The target was a LysR family transcriptional regulator from Betaproteobacteria. Its binding site was a largely hydrophobic surface made of helices, strands and connecting loops, which an 83-residue minibinder approached with two helices.

Target sequence: MELSSLRLFTAVAEQGGVTRAAQALHCVQSNVSARLRQLEDELGTALFHRDRRQMIMTPAGRELLGYARRLTALADEAREAVRGAAPSGQLRLGSMETTAAIRLPLPLADYHRRYPAVHLSLETGPTRTLIDQVCDYRLDAAFIAGPVSDPQLDGCRLWREELVLVTEAGHAPVGQAADLPAPTLLAFRAGCAYRERLEHWCRTEGVFPASILEFGSFQAILGCAAAGMGIALLPKTVVDAQRDMHLPLALHRLPSAVADAETWLVWRRDRAPRALLALVELLGFSPSADQHAARDAAAPC

Starting binder sequence: SRSRSLLEEFDREKRELFEEYYRELRREFRDYQREARRSSSSGGRARRRQRRLEEQVDELFEEFQEELNELKAEFEEKARRNS

A model of the two together, with the target as the first chain:
Amino acid sequence: MELSSLRLFTAVAEQGGVTRAAQALHCVQSNVSARLRQLEDELGTALFHRDRRQMIMTPAGRELLGYARRLTALADEAREAVRGAAPSGQLRLGSMETTAAIRLPLPLADYHRRYPAVHLSLETGPTRTLIDQVCDYRLDAAFIAGPVSDPQLDGCRLWREELVLVTEAGHAPVGQAADLPAPTLLAFRAGCAYRERLEHWCRTEGVFPASILEFGSFQAILGCAAAGMGIALLPKTVVDAQRDMHLPLALHRLPSAVADAETWLVWRRDRAPRALLALVELLGFSPSADQHAARDAAAPC
Amino acid sequence: SRSRSLLEEFDREKRELFEEYYRELRREFRDYQREARRSSSSGGRARRRQRRLEEQVDELFEEFQEELNELKAEFEEKARRNS
Repeated sequence: MELSSLRLFTAVAEQGGVTRAAQALHCVQSNVSARLRQLEDELGTALFHRDRRQMIMTPAGRELLGYARRLTALADEAREAVRGAAPSGQLRLGSMETTAAIRLPLPLADYHRRYPAVHLSLETGPTRTLIDQVCDYRLDAAFIAGPVSDPQLDGCRLWREELVLVTEAGHAPVGQAADLPAPTLLAFRAGCAYRERLEHWCRTEGVFPASILEFGSFQAILGCAAAGMGIALLPKTVVDAQRDMHLPLALHRLPSAVADAETWLVWRRDRAPRALLALVELLGFSPSADQHAARDAAAPC
Repeated sequence: SRSRSLLEEFDREKRELFEEYYRELRREFRDYQREARRSSSSGGRARRRQRRLEEQVDELFEEFQEELNELKAEFEEKARRNS
């Protein structure tokens, strides 16, 4: 089983078909099909089924894809280590929605100017999804709420956030969750960090939300809070960034156990591509010769 | 001056747009509350009602954002002509 066969298989999986994979690999479609069949014959199992005009990955194909990504990533990393190459290739990042909107634009623009040979991509999502993607080699790193204690991951703390409770203007002061009998929560998707923190704070104080409304943007969340639909937990910097909307909102300061949040960059301990290390250094953190030092420095008190 | 008057007009139009958007949000929320009171809660029906509200709110914000972007573009065009 050759690395080139695993790269070809990965291209078919990621491009969603043989035709697009052949274009990405700069070869003819019949070559891709023949080599894919050779790999399936070698492994004694099908990796795809054709269903009408689509190729659908089998369970064996999904299993192989995880290994193929890891093996090819390790091979690329080994080549970089031997040659001492400048940062190049892809850097695939994940982030919390608010971090991507407020914290990342300037640092990533600076990164692109310094390392134009690196192709950046950025996606947002729930914390568990982002962690799974880093662990599965689908992302090189992710910006998430911390602290992080997963033994597969290294990480560093980047920012502290003050989270505030956001309500309609004229709402009675809120200092504890008991001040909110049966609240409606305004949030991102299930599993997003600040949503989970708000739910946990309510649960710990015996408060059960009447409902949770999900929205695609923090701007929609703020508008709904202003309209009296419910309450939200967001970084103060997010609310401040929306001053031009002049929404009738009230901000309530909460105890530090809820309000003090940390934003971390996390990556797999066993993977340190040069593009990622360059990002870590640009964000003001020196990667040590021993990656364990970064994890230890980030340990909670 | 003419530049200050243009900026004041832009600020007034922004406020009017926000006020309309805010009134529409309150109306959607009031309609949602009214419908929830009329029906007994069941997992599937309540969840569909909630999803409908979430979609309506996201769509309303998109429309508002489009209108705000158009207003900004008009202001910038007028400001260029007066500079």

The site ran mainly from target S211 to M229, with a neighbouring patch from D244 to P248. All structures and binding effects described here came from prediction rather than measurement. Each trial altered the best design so far, called the parent.

## Trial 1: Position 22

The first substitution was Y to L at position 22, in binder helix 1. The tyrosine had rested against target A226, A227 and P248 and hydrogen-bonded to the A226 backbone. Honestly, the mutant looked like a large improvement in predicted binding, and it became the parent. Leucine kept the nonpolar contacts, while binder R26 took over hydrogen bonding to the A226 backbone. A compact aliphatic side chain probably suited this alanine and proline surface better than a bulky ring.

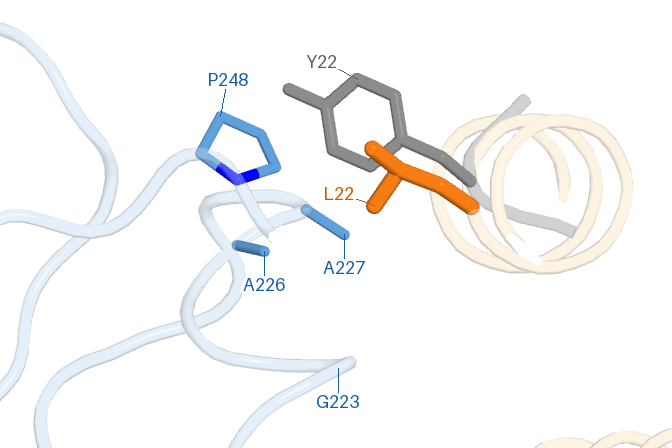
Y to L at position 22 is shown with the old side chain gray, the new one orange, and target G223, A226, A227 and P248 blue. These views use one predicted model apiece and draw its polar contacts as dashes; the discussion ignores those that don't recur across predictions.

## Trial 2: Position 25

L to I at position 25 changed a helix 1 residue lying against target G223 and M229. Predicted binding was impaired, so leucine stayed. Isoleucine reached target C224, A227 and M229, but left G223, and binder F29 lost target G228. Branching close to the backbone may have disturbed the fit, even though new hydrogen bonds appeared elsewhere.

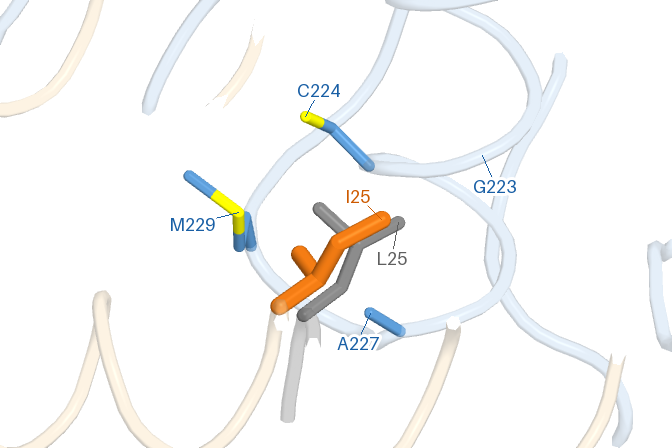
L to I at position 25 is shown with target G223, C224, A227 and M229.

## Trial 3: Position 26

Next came R to L at position 26 in helix 1, where arginine had hydrogen-bonded to the target A226 backbone and touched A227. The resulting binder was predicted to be far looser than the parent and was dropped. Leucine only grazed A227 and could not form the hydrogen bond. Binder L22 also lost target A226 and A227, and binder L25 lost M229, suggesting that arginine had helped seat this whole stretch of helix.

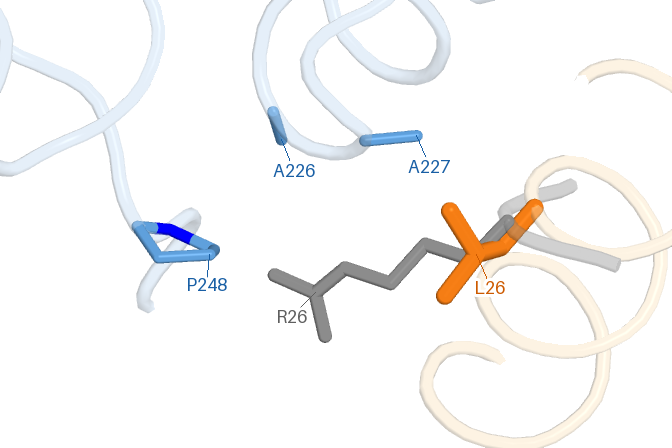
R to L at position 26 is shown with target A226, A227 and P248.

## Trial 4: Position 51

R to K at position 51 replaced a helix 2 residue with no lasting target contact. With lysine introduced, predicted binding stayed about the same, and the parent was kept. Lysine made no lasting contact either, so exchanging these positively charged residues probably mattered little.

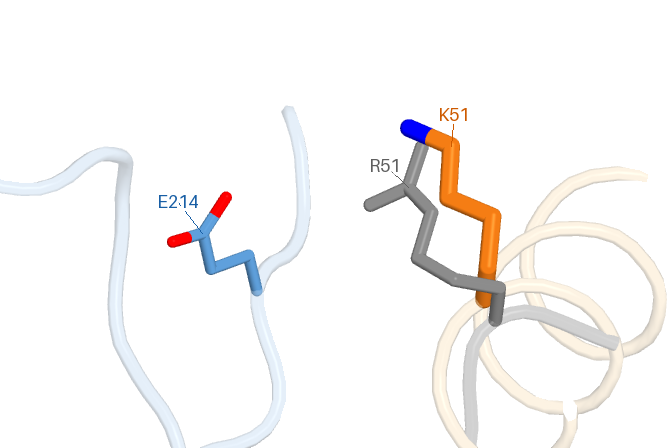
R to K at position 51 is shown with target E214.

## Trial 5: Position 58

D to N at position 58 removed a negative charge from helix 2, where aspartate had only brushed target F215 and G216. In the prediction this mutant looked like a wash, and it was not adopted. Asparagine still brushed F215, suggesting that charge was unimportant at this peripheral position.

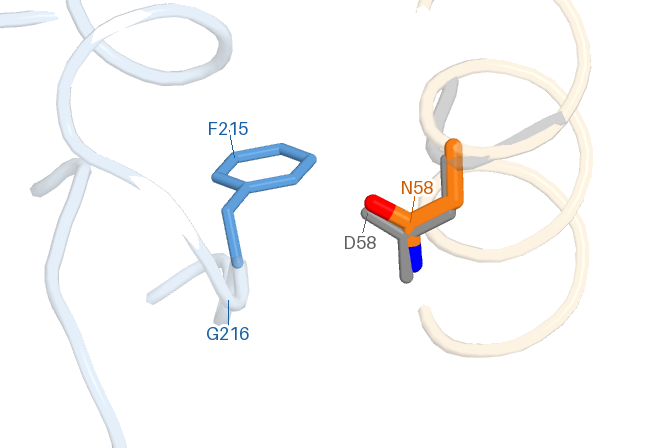
D to N at position 58 is shown with target F215 and G216.

## Trial 6: Position 54

E to K at position 54 reversed a charge in helix 2. Glutamate had lain along target L213, E214 and F215, hydrogen-bonding to the E214 backbone. Modelled binding was preserved, and the parent stood. Lysine kept the backbone bond and the F215 contact, although binder V57 lost target F215 and C224. A flexible, polar side chain seemed to matter more than the sign of its charge.

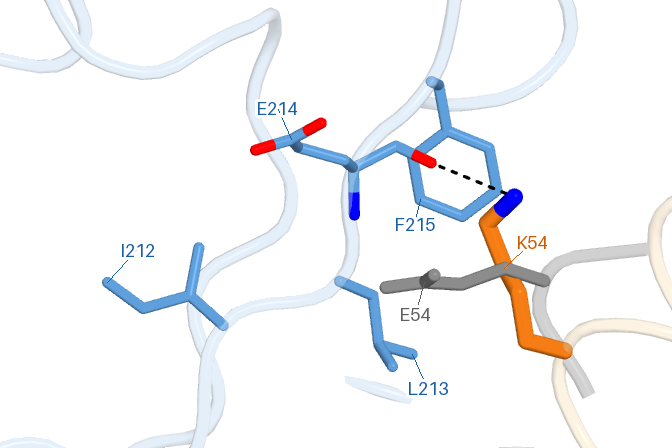
E to K at position 54 is shown with target I212, L213, E214 and F215.

## Trial 7: Positions 15, 29 and 64

This trial combined R to I at position 15 and F to G at position 29 in helix 1 with F to H at position 64 in helix 2. Binder R15 had grazed target H246, F29 had covered G228 and M229, and F64 had touched M245. The variant was predicted to bind more loosely than the parent and was set aside.

The new isoleucine and histidine made no lasting target contact, glycine hardly reached M229, and binder K14 lost its salt bridge to target D244. Uncovering the methionines was a plausible cost, but no single substitution could be blamed.

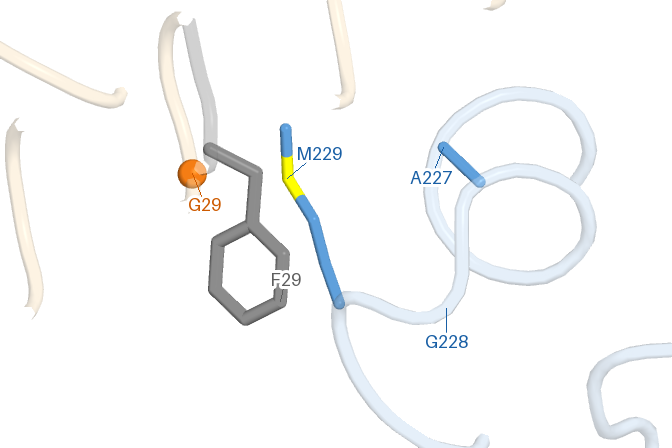
F to G at position 29 is shown with target A227, G228 and M229.

## Trial 8: Position 54

E to F at position 54 replaced the glutamate that touched target L213 through F215 and bonded to the E214 backbone. When phenylalanine was introduced, predicted binding weakened sharply, and glutamate was retained. The mutant could not be placed reliably on the target, so its contacts were unknown. Unlike glutamate and lysine, phenylalanine has no hydrogen-bonding group in its side chain, and its rigid ring may have fitted poorly against the strand.

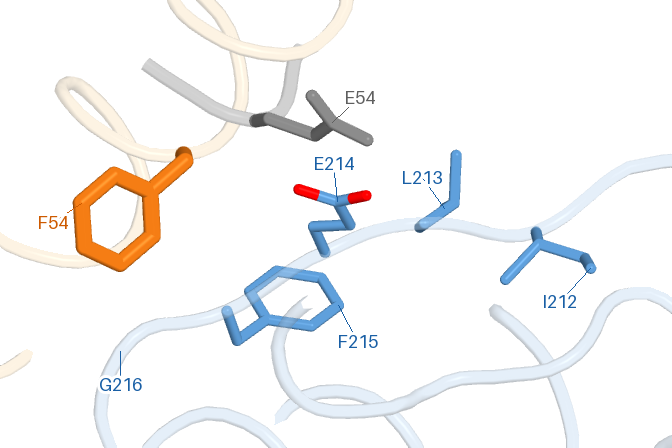
E to F at position 54 is shown with target I212, L213, E214, F215 and G216.

## Trial 9: Position 22

L to M at position 22 changed the leucine nestled against target A226, A227 and P248. This mutant looked like a step backward in predicted binding, so leucine remained. Methionine kept both alanines but lost P248, and the salt bridge from binder K14 to target D244 disappeared. Taken with the tyrosine result, this suggested that the spot favored leucine's compact, branched shape beyond hydrophobicity alone.

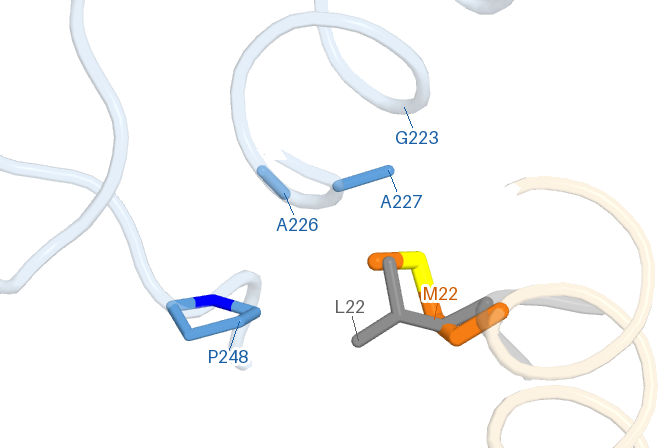
L to M at position 22 is shown with target G223, A226, A227 and P248.

## Trial 10: Position 50

Q to F at position 50 replaced a helix 2 glutamine that hydrogen-bonded to the target I212 backbone and leaned on L213. Computed binding was severely impaired, and the substitution was discarded. No dependable bound structure emerged to explain why, though a bulky ring may have crowded the target strand.

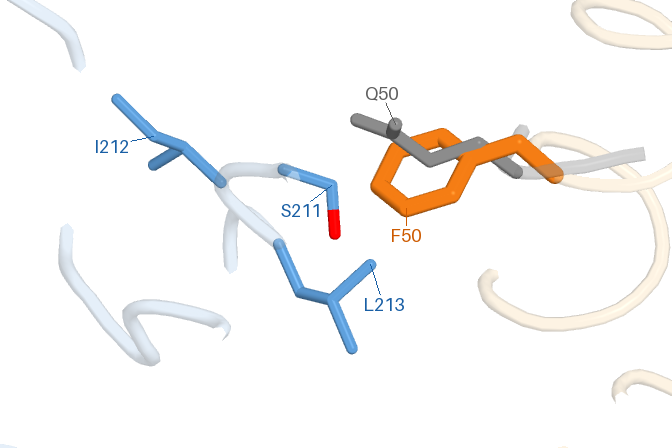
Q to F at position 50 is shown with target S211, I212 and L213.

## Trial 11: Position 29

F to W at position 29 enlarged the helix 1 ring that sat against target G228 and M229. The resulting binder was predicted to be tighter, and it became the new parent. Tryptophan held M229 but not G228, while binder L53 gained target L213 and binder V57 lost M229. The broader ring may have covered the methionine better, although the contacts alone did not explain the gain.

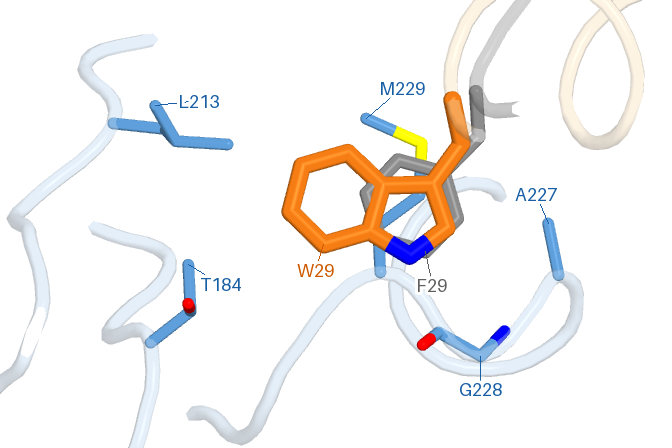
F to W at position 29 is shown with target T184, L213, A227, G228 and M229.

## Trial 12: Positions 16, 18 and 61

This trial joined E to A at position 16 and F to V at position 18 in helix 1 with F to Y at position 61 in helix 2. Binder E16 had made no lasting target contact, F18 had touched target M245 and L247, and F61 had touched Q219 and A220. With these introduced, predicted binding improved, and all three were carried forward.

Alanine remained out of contact, valine only skimmed M245 and L247, and tyrosine kept Q219 and A220. Elsewhere, binder K14 gained a hydrogen bond to the target D244 backbone, binder R15 bonded to H246, and binder L68 reached M245. The smaller valine might have let this end settle differently, but the credit belonged to the combination.

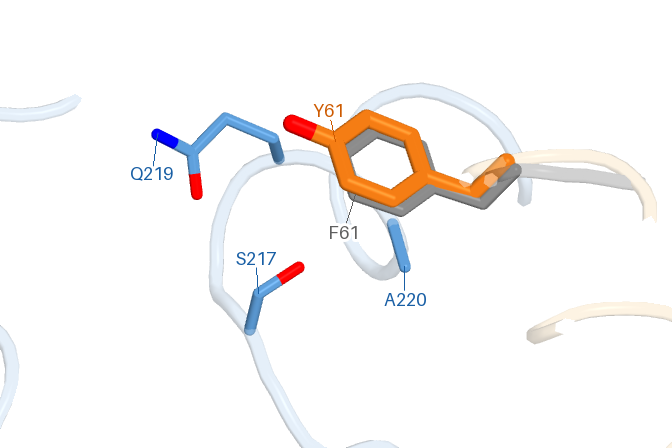
F to Y at position 61 is shown with target S217, Q219 and A220.

## Trial 13: Position 50

Q to G at position 50 removed the side chain that bonded to the target I212 backbone and touched L213. Honestly, predicted binding looked about unchanged, and the parent was kept. Glycine scarcely met L213, binder W29 gained target T184, and binder R26 lost its bond to the A226 backbone. Both hydrogen bonds thus seemed dispensable in this variant, making bulk the likelier problem with phenylalanine at position 50.

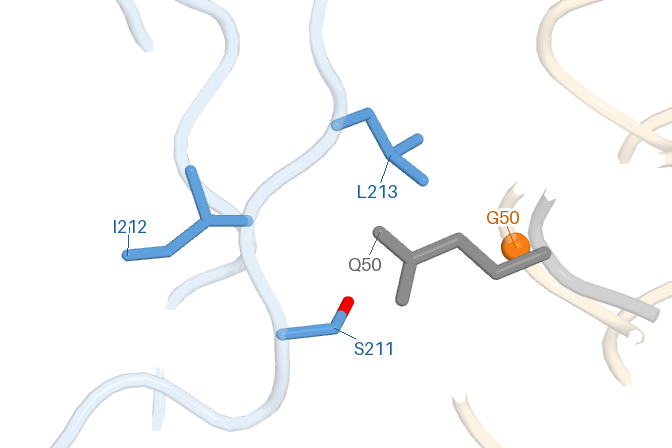
Q to G at position 50 is shown with target S211, I212 and L213.

## Trial 14: Position 68

L to F at position 68 changed a helix 2 residue resting on target M245. Predicted binding was preserved, and leucine stayed. Phenylalanine also met M245, while binder Y21 gained target G223 and binder R15 lost its bond to H246. Either hydrophobic side chain apparently served here.

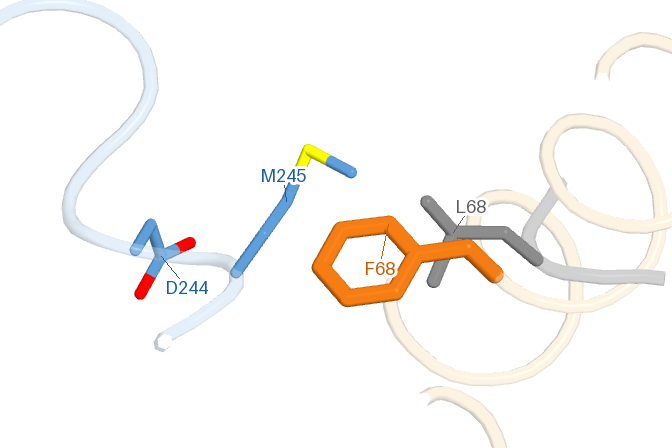
L to F at position 68 is shown with target D244 and M245.

## The overall best design

The best design came from trial 12 and was predicted to bind far better than the start, with a confidently modelled interface. It carried A16, V18, L22, W29 and Y61.

Final binder sequence: SRSRSLLEEFDREKRALVEEYLRELRREWRDYQREARRSSSSGGRARRRQRRLEEQVDELYEEFQEELNELKAEFEEKARRNS

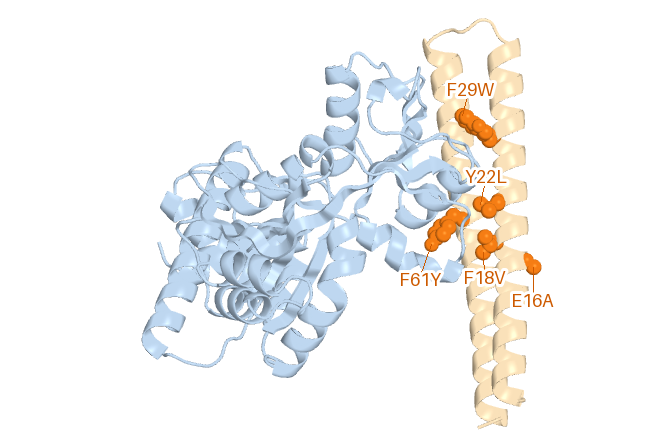
The final complex is shown with the target pale blue, the binder pale orange, and side chains that differ from the start as orange spheres.

## What this target wanted

The predictions favored a well-fitted hydrophobic centre, with binder leucines at 22 and 25 against target G223, A226, A227 and P248, and tryptophan at 29 over M229. Binder L53, V57 and Y61 extended it across target L213, F215, C224, Q219 and A220, while F64 and a leucine or phenylalanine at 68 covered M245.

Around that centre they favored arginine at binder position 26, beside the target A226 backbone, and a flexible polar residue at 54, bonding to the E214 backbone. Binder K14 and R15 paired with target D244 and H246, though neither was tested alone. Positions 51 and 58 tolerated conservative substitutions, and 50 accepted glutamine or glycine.

The predictions argued most strongly against phenylalanine at binder positions 50 and 54, leucine at 26 and tyrosine at 22. They also disfavored methionine at 22 and isoleucine at 25, where shape appeared to matter as well as hydrophobicity.